User: What is the target, and where does the binder sit?

Reply: The target is isoleucyl-tRNA synthetase from Bacteroidota, possibly just one domain of it. The site combines helical surface with neighbouring loops.

User: The target sequence is MALDITISDELREEGIARELVNRIQNLRKDSGLDVTDKIKLSIQQHEAINGAVEKHKGYIGAQTLAAEVKLVEKCNESTSVTVELETDLETAIFIEKL

The starting 68-residue minibinder is GLNEFEAVELAEAVLERVIAERPEEERERLEAVYLMMLNYLGKEIVRRGMSEEEAERFAREMVRRELQ

Backbone model:
């Protein structure tokens, strides 16, 4: 089996999307949301993250009940949570209950 | 079978098609629960190993129940 850069990028993007979902679900729980609560989700943009979010917005939204999934230039530092998605790859996320 | 990412793509395609068949007033009601239906169908596609035909049949039943 030959590995090429396109397949590797797709696998990395899936991994990032899966880890984002995990971190958002943790934030939902830590924020006291009910399992059925819908949210608006903001994710701070990052060169390594943007493709994963754009490609997998449907997956992320479905798994976290996010009616809106947005990449933003910068999350508010006082209200967002910094999350590590891979070794040496961090971003900020913010959820708003609907 | 489909993985979780492919399952959500299929669920989106199926739900959009089934919802588009409904009159406008019903679509607003369905949009209010769309994410819950999408989440549920995506998980069921993986769990049951659904074909597209099975997913569409399941989605039509979901929509019917929501409209009753």
């Amino acid at each position: 089996m030959a590995l090429d850069i396109t397949i590797s990028d797709e696998l990395r993007e899936e991994g990032i999307a899966r880890e984002l979902v995990n971190r958002i679900q943790n934030l939902r729980k830590d924020s006291g949301l009910d399992v059925t609560d819908k949210i608006k989700l903001s994710i701070q943009q990052h060169e390594a993250i943007n493709g994963a979010v754009e490609k997998h917005k449907g997956y992320i939204g479905a798994q976290t009940l996010a009616a809106e999934v947005k990449l933003v230039e910068k999350c508010n530092e006082s209200t967002s949570v910094t999350v590590e998605l891979e070794t040496d790859l961090e971003t900020a996320i913010f959820i708003e209950k609907l | 079978g489909l993985n979780e990412f492919e399952a959500v793509e299929l669920a989106e395609a199926v739900l959009e098609r089934v919802i588009a068949e409904r009159p406008e007033e019903e679509r607003e009601r369905l949009e209010a629960v769309y994410l819950m239906m999408l989440n549920y169908l995506g998980k069921e596609i993986v769990r049951r190993g659904m074909s597209e035909e099975e997913a569409e049949r399941f989605a039509r039943e979901m929509v019917r129940r929501e409209l009753q």

How do they meet?

Reply: All structures and binding effects here are computed from modelled interfaces, not measured. On the binder's first helix, E4 forms a salt bridge with target R18, while F5 and V8 lie against the target's helices around Y59. On its second, A32, L35, M36, L38 and N39 meet target T36, K38, A62 and the L65 to A67 loop.

User: How does M to Y at binder position 36 change binding?

Reply: It is predicted to boost binding greatly. Methionine only rests against target T36. Tyrosine hydrogen-bonds to that residue's backbone and also contacts target K38 and L65, so a broad ring with a polar tip seems to suit these loops. This design becomes the incumbent, the best so far, on which the next step builds.

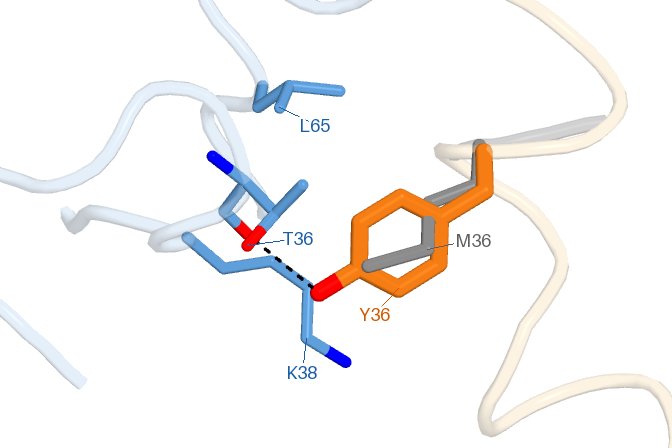
M to Y at position 36 beside target T36, K38 and L65, with the old side chain gray, the new one orange and target residues blue. Only one of the repeated predictions is pictured each time, with dashes for its possible hydrogen bonds; the text goes by what most predictions agree on, which may be fewer bonds.

User: What is the verdict on E to D at position 4?

Reply: Unfavourable; predicted binding drops sharply. Glutamate pairs with target R18 and lies against Y59, whereas the variant has no reliable docked arrangement. Aspartate keeps the charge but is one carbon shorter, which may make the pairing harder to accommodate.

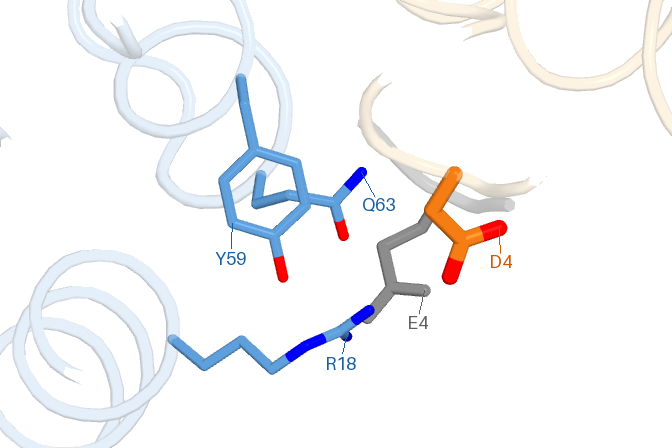
E to D at position 4, with target R18, Y59 and Q63.

User: What happens with E to D at 4, A to G at 32 and L to I at 35?

Reply: Binding probably deteriorates badly. Here D4 does reach target R18, G32 keeps the backbone hydrogen bond to K38, and I35 trades K38 for G61. However, binder N39 loses its bond to target A62 and its contact with L65, and binder V8 leaves A62. Those losses may matter, but cannot be assigned to one substitution.

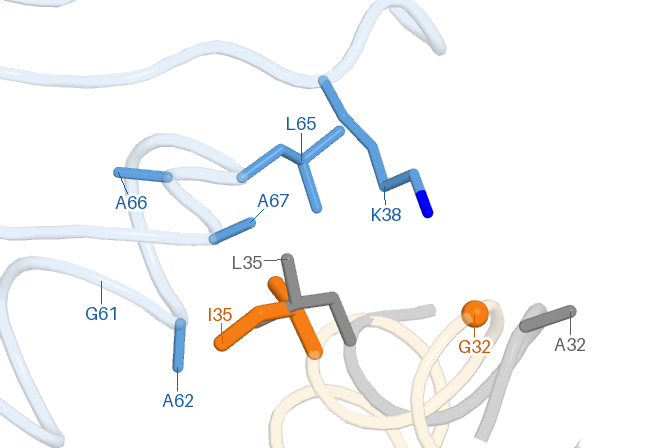
L to I at 35 and A to G at 32, with target K38, G61, A62 and L65 to A67.

User: Is the binder worse than the incumbent after L to F at 35?

Reply: Yes, it is predicted to bind far worse. Leucine nestles against target K38 and L65 to A67, but phenylalanine yields no trustworthy complex. A rigid ring may be too bulky there.

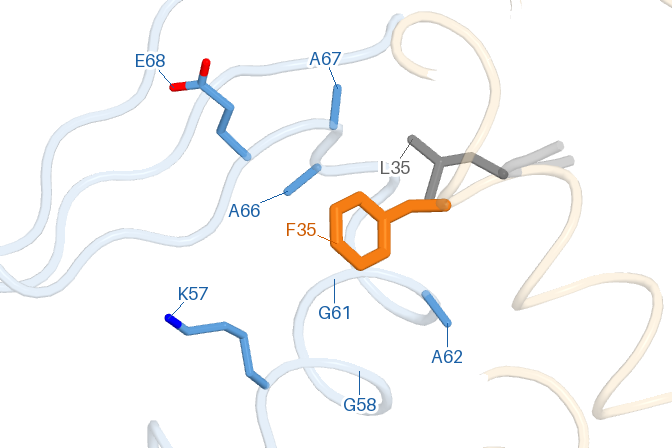
L to F at 35, with target G58, G61, A62, A66 and A67.

User: How does A to F at 32 affect binding?

Reply: It erodes predicted binding severely, leaving the placement uncertain. Alanine's link to target K38 is a backbone hydrogen bond, which needs close approach, and a large side chain plausibly obstructs that.

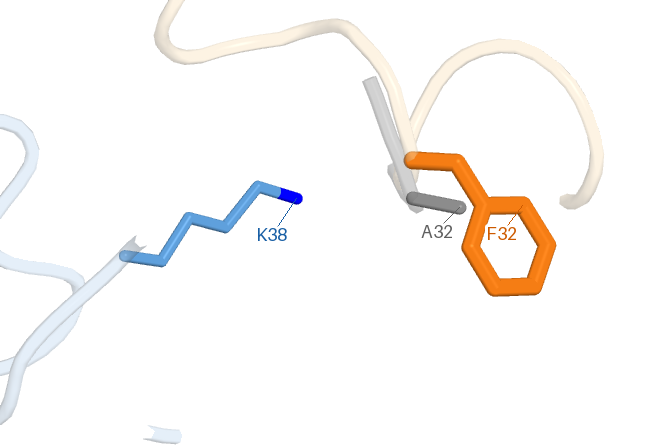
A to F at 32, with target K38.

User: How do you judge L to N at 35, Y to F at 36 and N to K at 39?

Reply: Very unfavourable; expected binding falls, and no dependable pose emerges. Position 35 turns polar against a largely nonpolar patch, 36 loses the hydroxyl suited to bonding target T36, and 39 loses the amide that bonds to A62. Any of these could contribute.

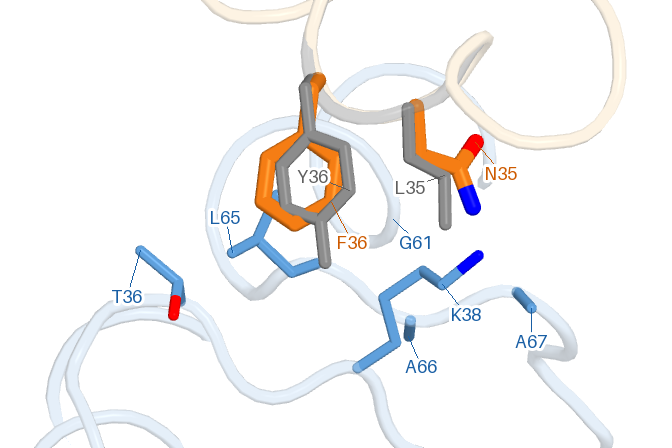
L to N at 35 and Y to F at 36, overlaid on the earlier pose near target T36, K38 and L65.

User: What follows from E to S at 12, L to V at 35 and Y to Q at 36?

Reply: Binding probably weakens greatly, with no credible docking. Binder E12 only grazes target G58. Valine has less reach toward the L65 loop, and glutamine lacks tyrosine's flat packing surface, but their effects are not separated.

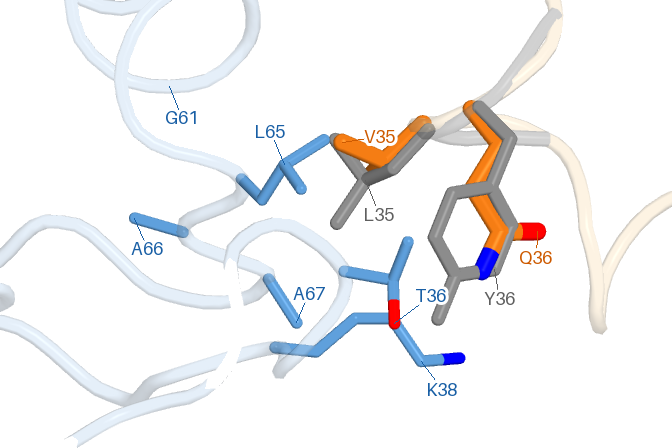
L to V at 35 and Y to Q at 36, overlaid on the earlier pose near target T36, K38 and L65.

User: Is binding worse with E to D at 4, F to Y at 5 and L to W at 35?

Reply: Yes, far worse in the prediction, and the pose is unresolved. Aspartate already fares poorly alone. Tyrosine adds a hydroxyl where F5 fits among target E14, A17, R18, H56 and Y59, and tryptophan is bigger still than the phenylalanine tried at 35.

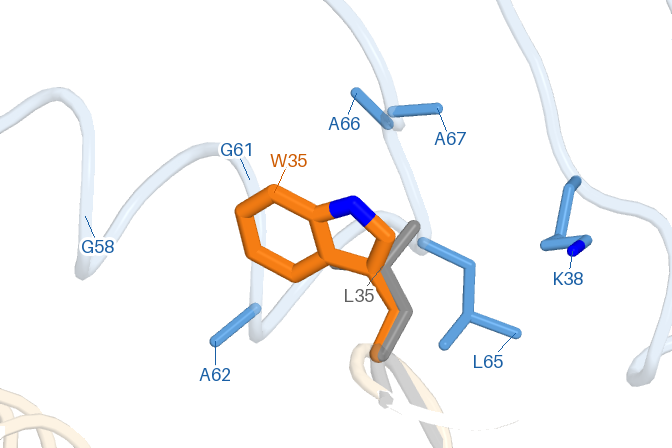
L to W at 35, overlaid on the earlier pose near target K38, G61 and L65 to A67.

User: What do A to G at 32, L to I at 35 and G to S at 42 do to binding?

Reply: They boost predicted binding greatly, and all three carry forward in the new incumbent. G32 retains the bond to target K38, I35 exchanges A67 for G61, and S42 brushes A62, where glycine had no stable contact. Binder Y36 stops packing against target T36 but keeps its hydrogen bond.

The same substitutions at 32 and 35 fare badly alongside D4, so context matters. The second helix may sit more snugly now, though no single substitution can take the credit.

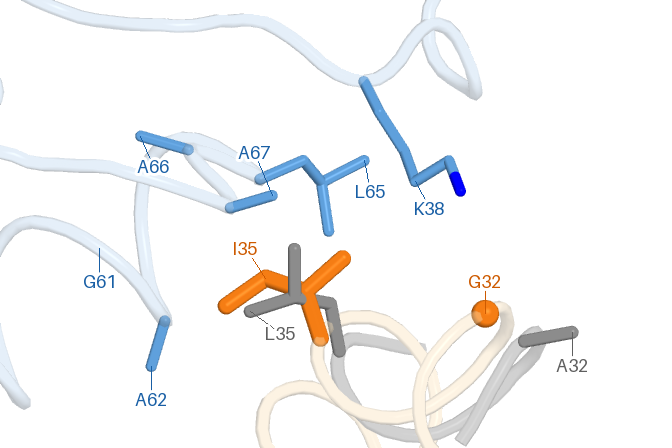
L to I at 35 and A to G at 32, with target K38, G61, A62 and L65 to A67.

User: What is your verdict on E to K at 4, E to M at 12 and Y to R at 36?

Reply: Unfavourable; computed binding plunges, without a convincing complex. Lysine puts a positive charge where glutamate pairs with target R18, and arginine brings another near target K38. Repulsion is plausible, while the part played by M12, replacing a marginal contact with G58, is unknown.

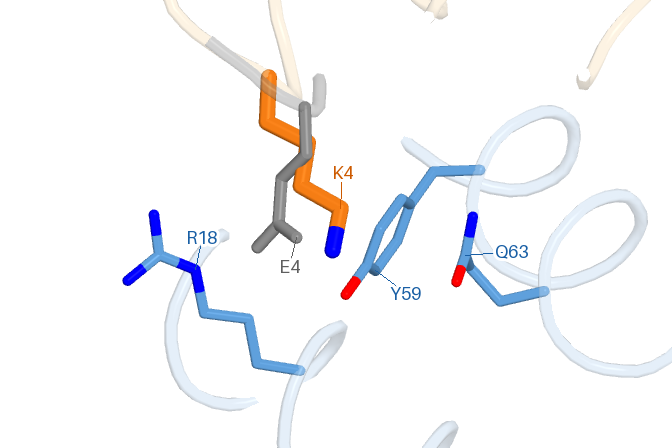
E to K at 4, with target R18, Y59 and Q63.

User: What happens with E to L at 12 alone?

Reply: Binding probably deteriorates substantially. Both side chains merely skim target G58, so the contacts do not explain the loss.

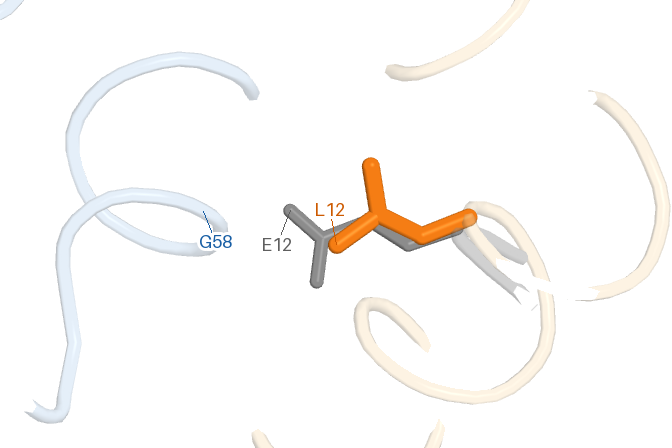
E to L at 12, with target G58.

User: Does Y to A at 36 make a worse binder than the incumbent?

Reply: Yes, a much worse one by prediction. Alanine loses the bond to target T36 and the packing on K38, and hardly reaches L65. Binder F5 gains contact with target A17, and binder N39 with A62, apparently too little to compensate.

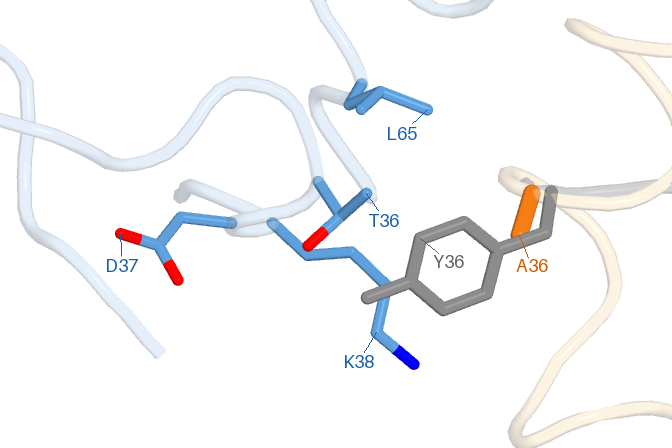
Y to A at 36, with target T36, D37, K38 and L65.

User: How does M to L at 50 change binding?

Reply: It leaves predicted binding about as is. Neither side chain in this binder loop makes lasting contact with the target. The incumbent stays.

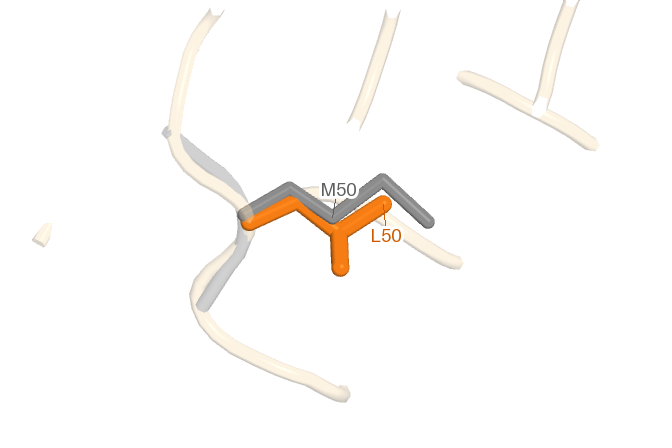
M to L at 50, with no target residue near enough to draw.

User: How would you rate E to R at 12, G to R at 32 and I to L at 35?

Reply: Unfavourable; modelled binding goes far down. R12 loses the faint contact with target G58, R32 loses the bond to K38, and L35 retains only L65. A long, positive side chain at 32 may push this helix away from K38, though that substitution is not isolated.

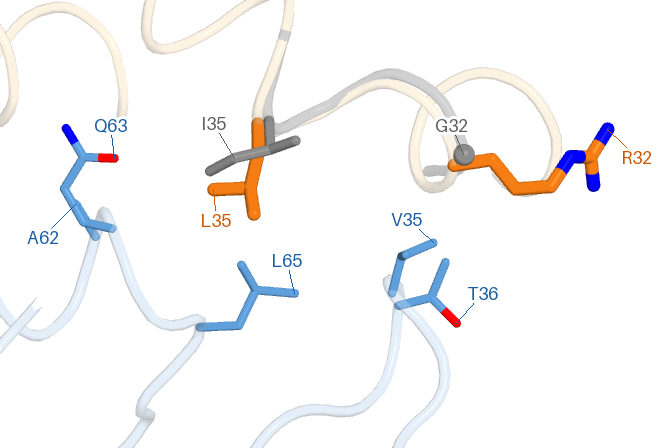
I to L at 35 and G to R at 32, with the old binder overlaid on the new pose near target T36, A62 and L65.

User: What happens with V to F at 8, E to D at 9 and I to L at 35?

Reply: Binding probably stays level, so the incumbent remains. F8 covers target G58, Y59 and A62 just as valine does, and position 9 stays off the interface. L35 gives up K38 and G61 for A67, while binder F5 picks up target A17. The substitutions may each be tolerated, or may offset one another.

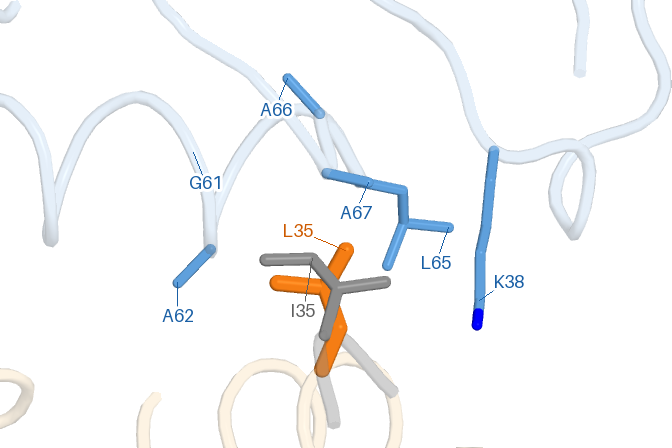
I to L at 35, with target K38, G61, A62 and L65 to A67.

User: Is binding worse after F to L at 5, G to P at 32 and Y to R at 36?

Reply: Yes, it is expected to be far worse, with no settled pose. Leucine removes the ring beside target H56 and Y59, proline can distort the helix where it bonds to K38, and arginine replaces the tyrosine anchored at T36. Their shares of the loss are unclear.

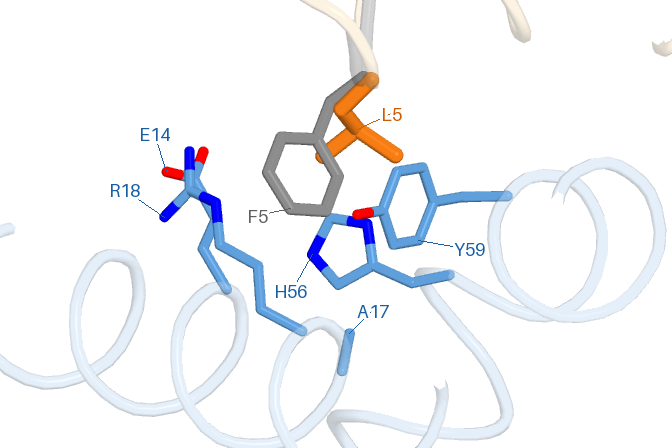
F to L at 5, overlaid on the earlier pose near target E14, A17, R18, H56 and Y59.

User: What is the effect of E to W at 4, V to L at 8 and N to H at 39?

Reply: They erode predicted binding heavily, and the docking is unreliable. Tryptophan cannot form the salt bridge to target R18, and histidine may not reproduce asparagine's bond to A62. Leucine's size seems a less likely cause, since a variant with phenylalanine at 8 holds level.

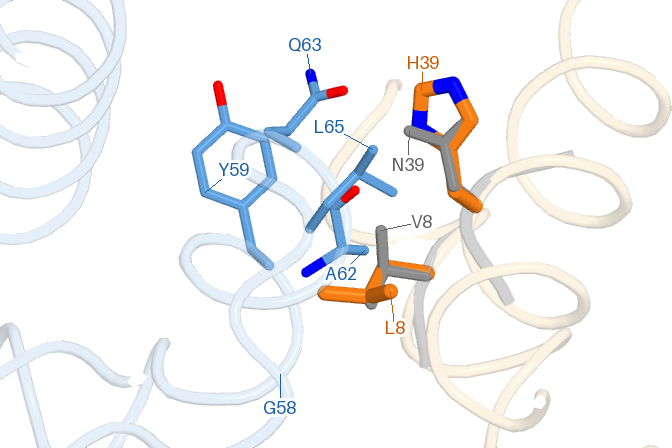
N to H at 39 and V to L at 8, overlaid on the earlier pose near target G58, Y59, A62 and L65.

User: And the verdict on N to S at 3, E to R at 12 and S to Y at 42?

Reply: Unfavourable; predicted binding falls steeply, with no well-defined complex. Binder N3 has no persistent target contact, while E12 and S42 lightly touch target G58 and A62. Larger residues might crowd that helix, but the cause is unresolved.

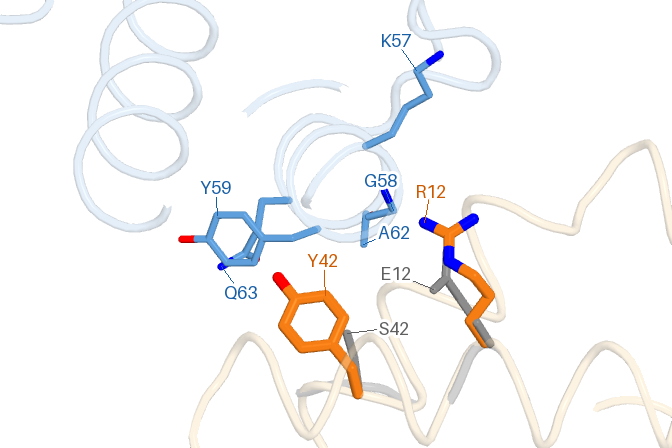
E to R at 12 and S to Y at 42, overlaid on the earlier pose near target G58, Y59 and A62.

User: Which design is best overall?

Reply: The one combining M to Y at 36, A to G at 32, L to I at 35 and G to S at 42. It is predicted to bind far better than the start, with a confidently modelled interface.

Its sequence is GLNEFEAVELAEAVLERVIAERPEEERERLEGVYIYMLNYLSKEIVRRGMSEEEAERFAREMVRRELQ

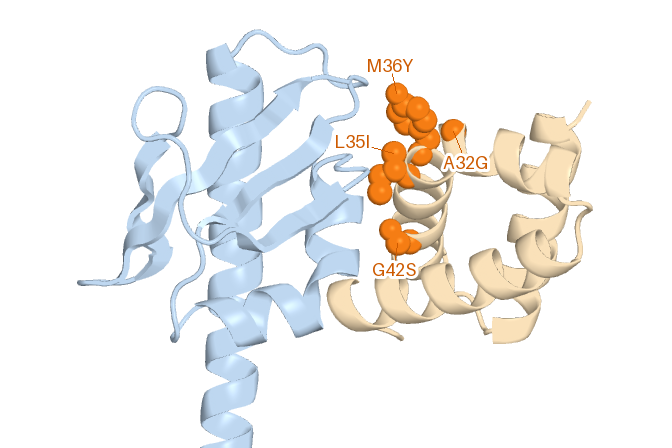
The whole final complex, with the target pale blue, the binder pale orange and side chains that differ from the start as orange spheres.

User: What does this target want from a binder?

Reply: On the binder's first helix, the predictions favor glutamate at 4 for target R18 and a nonpolar residue at 8 against Y59. Phenylalanine at 5 fits near target H56 and Y59, though it is never varied alone. Glutamate at 12 is worth keeping, for reasons the contacts do not reveal.

On the second helix, they favor a tiny residue at 32 near target K38, isoleucine or leucine at 35 against the L65 loop, and tyrosine at 36 bonding to the T36 backbone. The best design also presents L38, N39 and S42 to target A62. The predictions argue against bulk at 32, aromatic rings at 35, trimming the side chain at 36, and shortening the acid at 4 or removing its charge.